# A nanobody interface with a KTSC domain protein

The starting design was a 121-residue nanobody modelled against a KTSC domain-containing protein from Pseudomonadota, lying across the target's strands and a helical stretch. All structures and binding effects here were computed, and only experiments could confirm them.

Target sequence: MTVNIAMEAVNSSQIHSIGHDAATNTLAIRFKQRGEPAALYHYQNVTADDFAAFKGAESIGSHFGRCFKADTERFPFQRINEEKTEE

Starting design: QVQLVESGGGLVQAGGSLRLSCAASGFTDPILSMHWYRQAPGKEREWVAAILVEVGFTHYADSVKGRFTISRDNAKNTVYLQMNSLKPEDTAVYYCNVVTQKGPYKNEHYWGQGTQVTVSA

Computed backbone of the complex, before any changes:
Amino acid sequence: MTVNIAMEAVNSSQIHSIGHDAATNTLAIRFKQRGEPAALYHYQNVTADDFAAFKGAESIGSHFGRCFKADTERFPFQRINEEKTEE
Amino acid sequence: QVQLVESGGGLVQAGGSLRLSCAASGFTDPILSMHWYRQAPGKEREWVAAILVEVGFTHYADSVKGRFTISRDNAKNTVYLQMNSLKPEDTAVYYCNVVTQKGPYKNEHYWGQGTQVTVSA
């Protein structure tokens, strides 16, 4: 179900790294907490063009907030559980 | 049972401050984000601020950036909106919105009843 997406570090006070999978139109964002890499989130329906605009933005954090965060009907999202247990 | 209780609204003169609260209880699904929206008479509802609760990512509408601050008290499951340097244009009913993770890429929205903020000239 959850695709593994390669991440690239970005220069942002709130965002650590971003990635995109064009086959599934999935945006991956790892946020910072207290300056350290923290939880990973995936946003759906983000096209390659959307990602190119995001990646090239003057402010990664501002672009994310303006374009993706509030519109969960257009960009549904989930927190990714990275420490899966089979138990 | 899910409850969202807004408080802190009122009448204030321009240049003044108010602090809104939104207390969330009864949620069984994980809360991903909390938002403040506002609606002035005769206008469409407008997004104001958001917080991604686990990691603390915040963002603001341009019209309030630098004047409003959203924050969360994790121990009390409460989100605040500190509103400074209020203007008559900020007059509206302010709504709390909670977004949960119902499933993979499936989000559920919950809304409070709203709290009135009136800013007099």
């Amino acid at each position: 179900m959850t695709v593994n997406i390669a991440m690239e570090a970005v220069n942002s006070s709130q965002i650590h790294s971003i990635g995109h999978d064009a086959a599934t139109n999935t945006l991956a964002i790892r946020f910072k907490q207290r300056g350290e890499p923290a939880a990973l989130y995936h946003y759906q329906n983000v096209t390659a063009d959307d990602f190119a605009a995001f990646k090239g933005a003057e402010s990664i954090g501002s672009h994310f907030g303006r374009c993706f965060k509030a519109d969960t009907e257009r960009f549904p999202f989930q927190r990714i559980n990275e420490e899966k247990t089979e138990e | 049972q899910v409850q969202l209780v807004e408080s802190g609204g009122g009448l204030v003169q321009a240049g003044g401050s108010l602090r809104l609260s939104c207390a969330a209880s009864g949620f069984t699904d994980p809360i991903l984000s909390m938002h403040w929206y506002r609606q002035a008479p005769g206008k469409e509802r407008e997004w104001v601020a958001a917080i991604l609760v686990e990691v603390g990512f915040t963002h603001y509408a341009d019209s309030v950036k630098g004047r409003f601050t959203i924050s969360r008290d994790n121990a009390k499951n409460t989100v605040y909106l500190q509103m400074n340097s209020l203007k008559p244009e900020d007059t509206a009913v302010y709504y709390c919105n909670v977004v949960t993770q119902k499933g993979p890429y499936k989000n559920e929205h919950y809304w409070g009843q709203g709290t009135q903020v009136t800013v007099s000239a």

Numbering is sequential along each chain, with no antibody scheme. CDR2 rested on target F31 and Y41 and reached the helix around target G61 to G65. CDR3 covered target H42 to Q44 and P76 to R79, while CDR1 touched target F77. Each trial mutated the incumbent, the best binder design so far.

## CDR2 at target F31, and the surrounding contacts

Trial 1 was H35Q+V55M+F57L. Binder H35 grazed target K69, V55 lay on target F31 and A39, and F57 nestled among target Q14, I15, F31, G61, F64 and G65. The complex was predicted to form less readily, so the incumbent stayed. Methionine added target Q33, but leucine kept only Q14 and F31 of the ring's partners, a loss that may have outweighed several new hydrogen bonds.

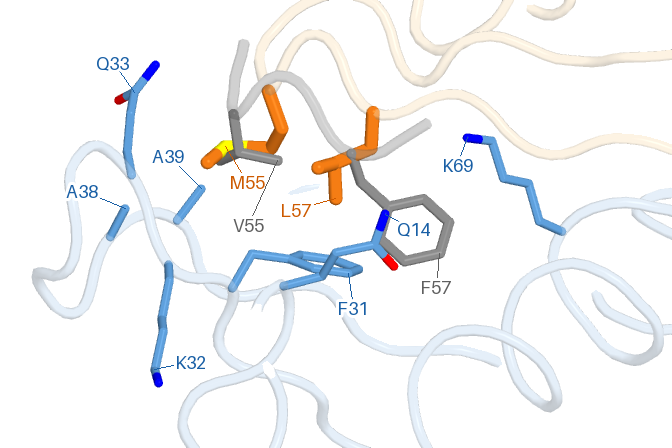
F57L and V55M near target Q14, F31 and A39, with old side chains gray, new ones orange and target residues blue. The close-ups each come from a single predicted structure, whose polar contacts are dashed; the discussion ignores those that don't recur across predictions.

Trial 2, F57Y+P104G, changed that same ring and a CDR3 proline that skimmed target Q78. The variant was predicted to bind about equally well and was not kept. Tyrosine hydrogen-bonded to the backbone of target G61 and G65 but gave up some packing, including target I15, perhaps an even exchange.

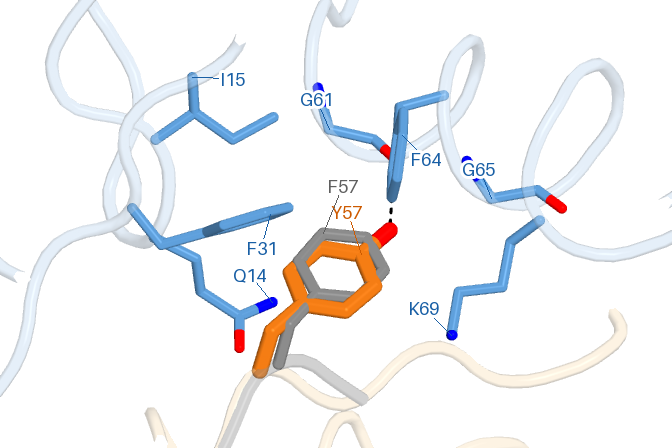
F57Y among target Q14, F31, G61 and G65.

Trial 3 was L52M+F57Y+Y105F. Binder L52 touched target F31 and Y41, while Y105 covered target H42 to Q44 and P76 to Q78, hydrogen-bonding to H42. The variant showed essentially unchanged predicted binding and was set aside. Methionine also reached target F64, K69 and F77. Phenylalanine retained all of the old tyrosine's packing, suggesting that the hydroxyl was dispensable.

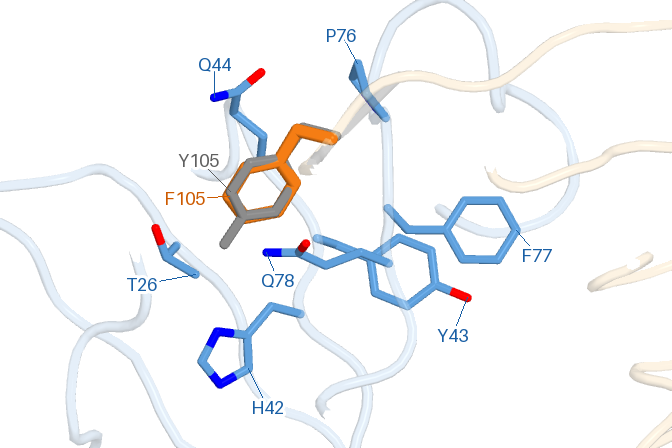
Y105F beside target H42, Y43 and F77.

Trial 4, L52M+V55H+F57S, replaced three CDR2 side chains that met target F31. The predicted interaction weakened greatly, and the variant was dropped. No reliable bound arrangement emerged. Since M52 had been tolerated, the likelier cause was placing polar residues at 55 and 57 against a hydrophobic patch.

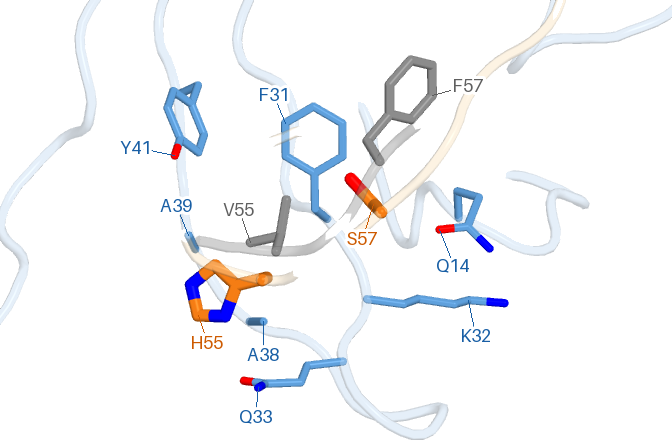
V55H and F57S near target Q14, F31 and A39.

Trial 5 was L32T+L52F+V99W. Binder L32 and V99 leaned on target F77, and L52 on target F31 and Y41. Following these mutations, the binder was expected to bind far more weakly, and the incumbent stood. The variant could not be placed with confidence. Two bulky rings may have crowded the interface, though threonine also offered less hydrophobic surface.

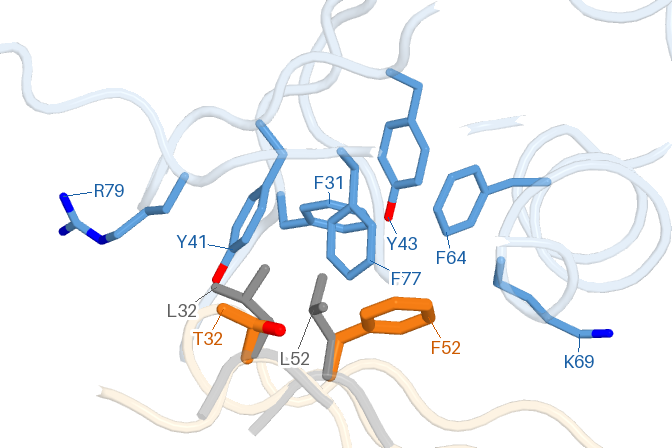
L52F and L32T laid onto the earlier design's pose, near target F31, Y41 and F77.

## CDR3 on the strands and CDR2 beside the helix

Trial 6, F57Y+Y105F, added a hydroxyl to the ring by target F31 and removed the one bonded to target H42. The computed effect on binding was about neutral, and neither mutation was kept. Binder Y57 again bonded to the target's helix backbone and F105 preserved its packing. The resemblance to trial 3 suggested that L52M had added little there.

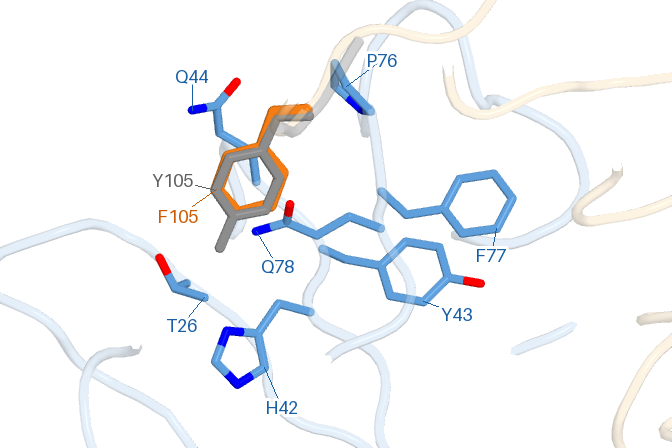
Y105F against target H42, Q44 and Q78.

Trial 7 was T58L+H59Q+Y105L. Binder T58 made a backbone hydrogen bond to target Q14, H59 lay against target S62 and G65, and Y105 covered the patch around target H42. The complex was predicted to form more readily, and this variant became the incumbent. Binder Q59 hydrogen-bonded to the backbone of target G61, L58 kept its backbone bond, and L105 traded some contacts for a backbone bond to target Q78. Binder S33 and Y37 gained hydrogen bonds to target K69 and A70, respectively. Glutamine's flexible amide plausibly suited the exposed helix backbone, although no mutation was isolated.

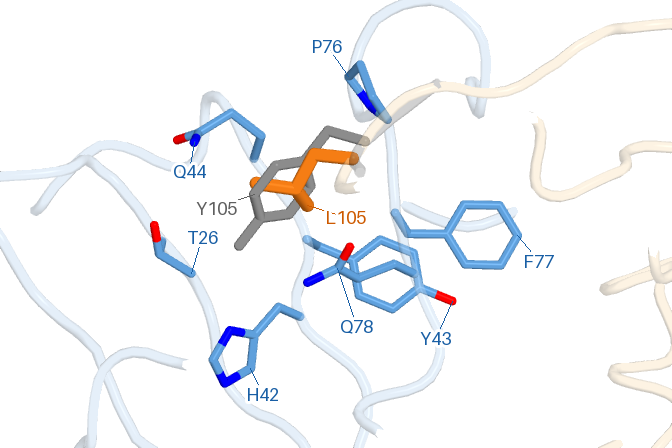
Y105L beside target H42, F77 and Q78.

## Around target K69 and F77

Trial 8 was L32M+S33D+F57Y. Binder L32 touched target F77, S33 hydrogen-bonded to target K69, and F57 sat by target F31. The variant was expected to bind about as well as the incumbent, which remained. Aspartate formed a salt bridge with target K69, and methionine added target Y41 and R79. The cost of stripping water from the charges may have cancelled these gains.

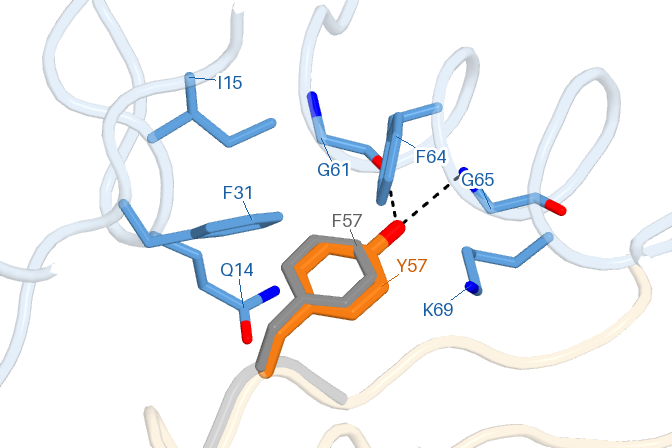
F57Y near target F31, G61, F64 and G65.

Trial 9 was H35R+N107V. Binder H35 now rested on target K69, while N107 touched target F77 and hydrogen-bonded to its backbone. The variant showed sharply reduced predicted binding and was discarded. With no dependable structure, the reasons were conjectural: arginine could repel the lysine, and valine's side chain cannot make asparagine's hydrogen bond.

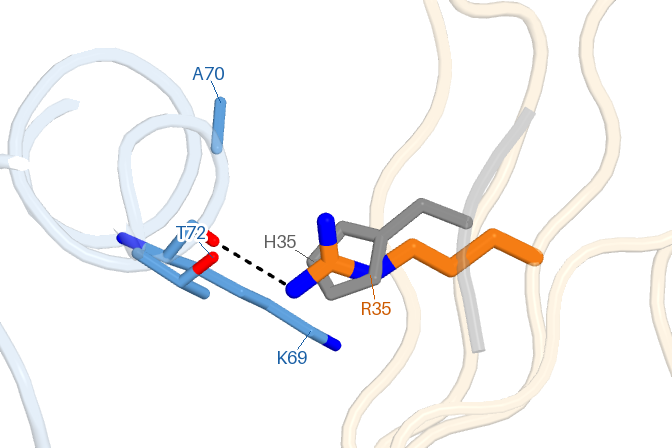
H35R near target K69, A70 and T72.

Trial 10, S33V+L52T+N107T, altered residues touching target K69, the F31 and Y41 pair, and F77, respectively. Once these were introduced, the modelled interaction weakened severely, leaving the incumbent in place. The binding geometry was uncertain. Valine lacked serine's hydroxyl, and threonine may have been too short at either of its positions.

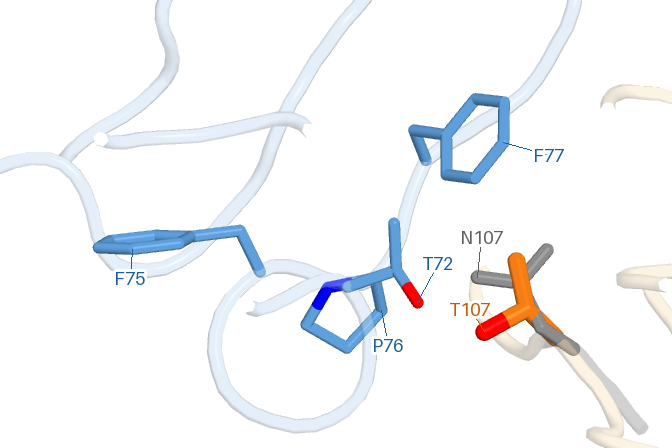
N107T laid onto the earlier design's pose, near target T72, P76 and F77.

Trial 11 was L52M+L105F. Binder L52 contacted target F31 and Y41, and L105 contacted target H42, Q44, F77 and Q78. Following these mutations, the binder was predicted to bind more strongly, and both were carried forward. Methionine extended to target F64 and K69, while phenylalanine recovered target Y43 and P76. Fuller packing probably helped, but the credit could not be divided.

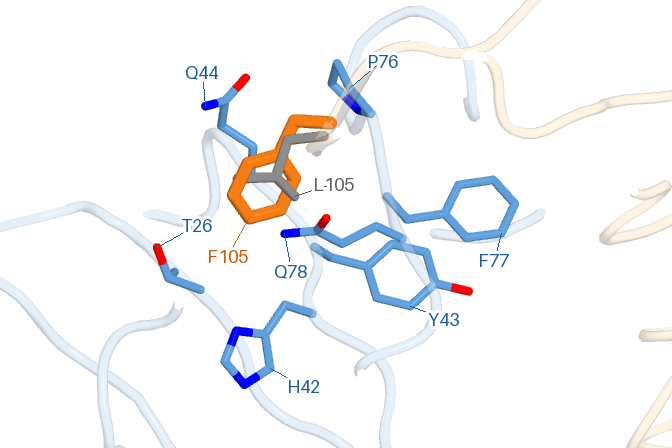
L105F among target H42, Y43, P76 and F77.

Trial 12 was S33L+L58F. Binder S33 hydrogen-bonded to target K69, and L58 held target Q14 through a backbone bond. The predicted effect on binding was detrimental, so the incumbent stayed. The backbone bond survived, but leucine could only press against target K69 and F77, and binder Y37 lost its bond to target A70. Depriving the lysine of a polar partner was one plausible cost.

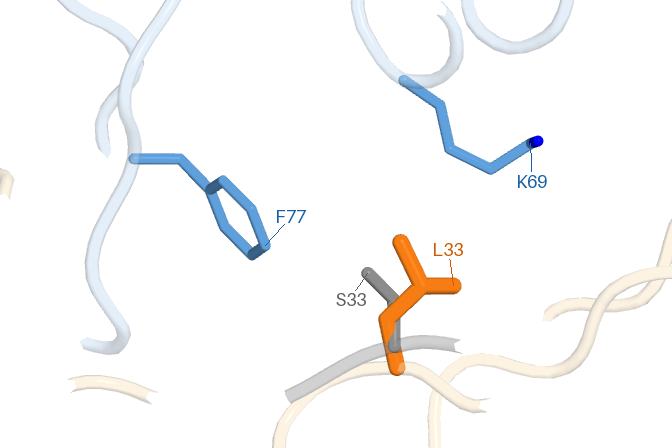
S33L beside target K69 and F77.

## The polar edges at target G61, Q14 and R79

Trial 13, Q59H+F105Y, restored two starting residues. Binder Q59 bonded to the backbone of target G61, and F105 lay across the strands at target H42. The complex was predicted to form less readily, and the variant was dropped. Histidine lacked the bond to target G61, while tyrosine bonded to target H42 but lost Y43. Hydrogen bonds to target K69 and A70 also disappeared, suggesting a poorer fit along the helix.

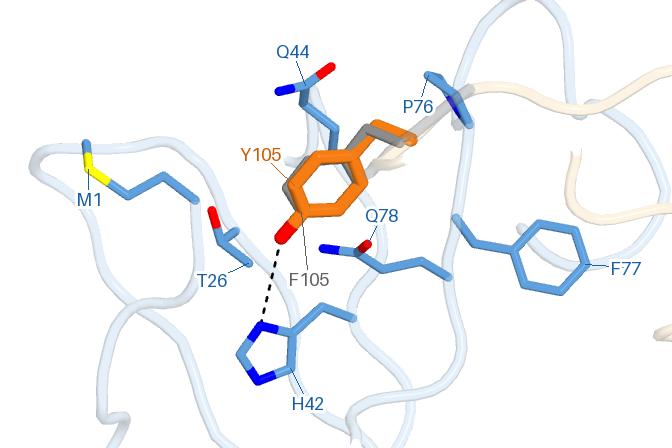
F105Y near target H42, Q44 and P76.

Trial 14 was E54I+F105Y, pairing the same ring change with replacement of a glutamate that salt-bridged target R79 and hydrogen-bonded to target Y41. The variant was predicted to bind worse and was not kept. Isoleucine preserved a backbone bond to target Q33 but lost both carboxylate interactions. That was a likely penalty, though tyrosine again lost target Y43.

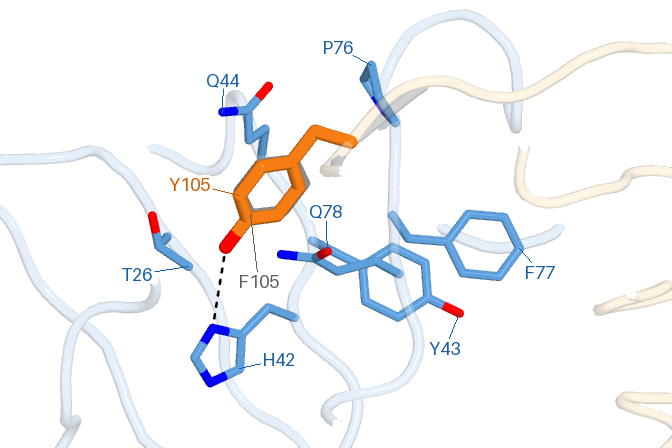
F105Y beside target H42, Y43 and Q78.

Trial 15, L58T+Q59H, reverted the residues bonded to target Q14 and G61. The variant showed reduced predicted binding, and the incumbent held. Threonine kept the backbone bond, whereas histidine bonded to the backbone of target R66 instead of G61. Binder H35, Y37 and W47 each lost a contact with the target's helical stretch. This supported L58 and Q59 as a pair, with the contacts pointing more toward glutamine.

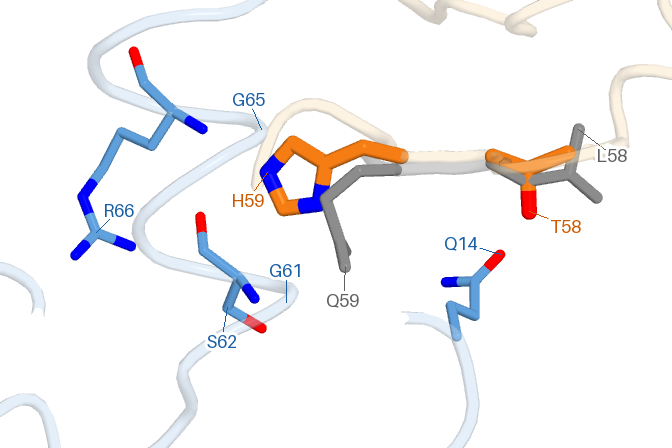
Q59H and L58T near target Q14, G61 and R66.

Trial 16, E54D+F57Y+Q59H, changed the CDR2 partners of target R79, F31 and G61. The computed interaction weakened greatly, and the mutations were rejected. Aspartate retained the salt bridge and tyrosine bonded to the helix backbone, but binder S33 lost its bond to target K69, and binder K65 its bond to target S62. Histidine at 59 may have contributed, yet the contacts did not explain so large a drop.

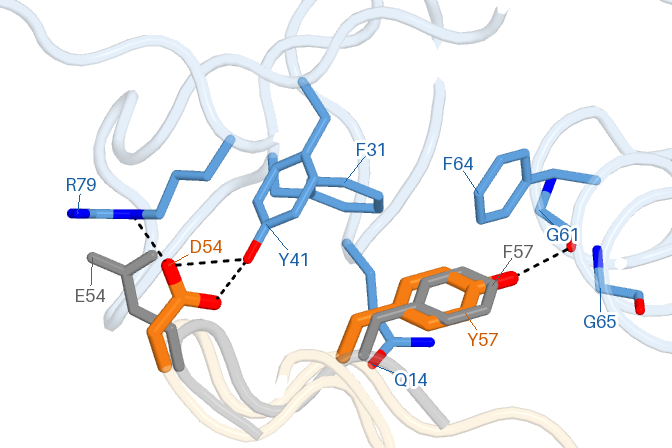
F57Y and E54D among target F31, Y41, G61 and R79.

## CDR3 along target F77 to R79

Trial 17 was G56Y+G103N+N107Y. Binder G56 brushed target Q14, G103 had no lasting contact, and N107 bonded to the backbone of target F77. The binder was then expected to bind much more weakly, so the variant was discarded. No trustworthy complex was obtained. Replacing glycines may have strained the loops, and tyrosine probably could not reproduce asparagine's bond.

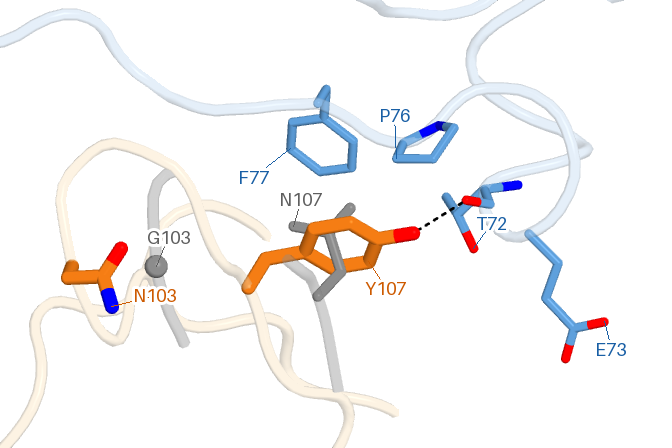
N107Y and G103N near target T72, E73 and F77.

Trial 18 was Q59H+Q101E+F105Y, adding to trial 13's pair a change at binder Q101, which touched target Q78 and bonded to the backbone of target R79. The predicted effect was strongly detrimental, and the incumbent remained. Glutamate lost that bond, probably because a carboxylate cannot donate a hydrogen as an amide does. The steeper decline than in trial 13 implicated Q101E.

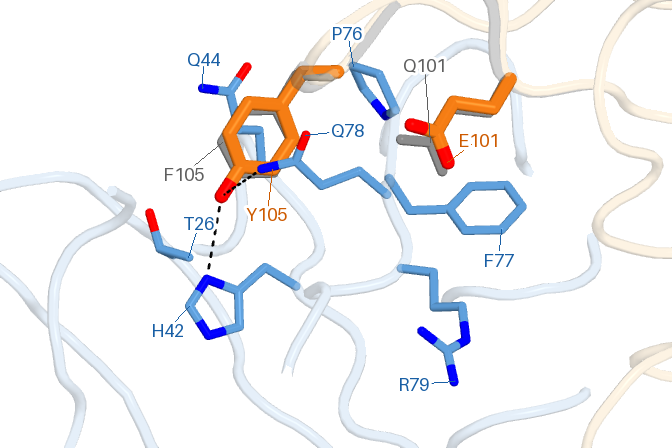
F105Y and Q101E near target H42, Q78 and R79.

## The whole interface

The best design came from trial 11. It carried L52M+T58L+H59Q+Y105F relative to the start and was predicted to bind better, with moderate confidence in the modelled interface.

Final design: QVQLVESGGGLVQAGGSLRLSCAASGFTDPILSMHWYRQAPGKEREWVAAIMVEVGFLQYADSVKGRFTISRDNAKNTVYLQMNSLKPEDTAVYYCNVVTQKGPFKNEHYWGQGTQVTVSA

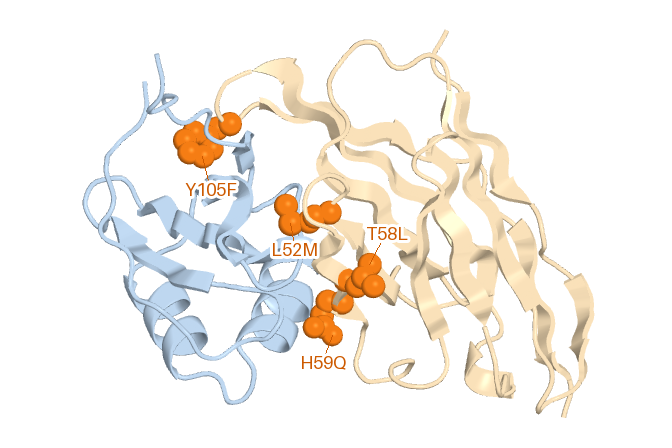
The final complex, with the target pale blue, the binder pale orange and side chains that differ from the start as orange spheres.

The predictions favored two hydrophobic anchors. Binder M52, V55 and an aromatic ring at 57 covered the patch around target F31, with phenylalanine and tyrosine comparable at 57 in the earlier designs. Phenylalanine at binder 105 spanned target H42 to Q44 and P76 to Q78, while binder L32 and V99 also met target F77.

Around these anchors, the favored design placed specific polar partners: glutamine at 59, alongside leucine at 58, for the backbone of target G61; glutamate at 54 for target R79 and Y41; a small polar residue at 33 for target K69; and amides at 101 and 107 for the backbone of target R79 and F77.

The predictions disfavored variants that lost the ring at 57, returned histidine to 59, made 33 or 54 hydrophobic, put arginine at 35, added bulky rings at 52 and 99, or replaced the amide at 101 or 107. Each of these changes came with other mutations, so its individual cost remained an inference.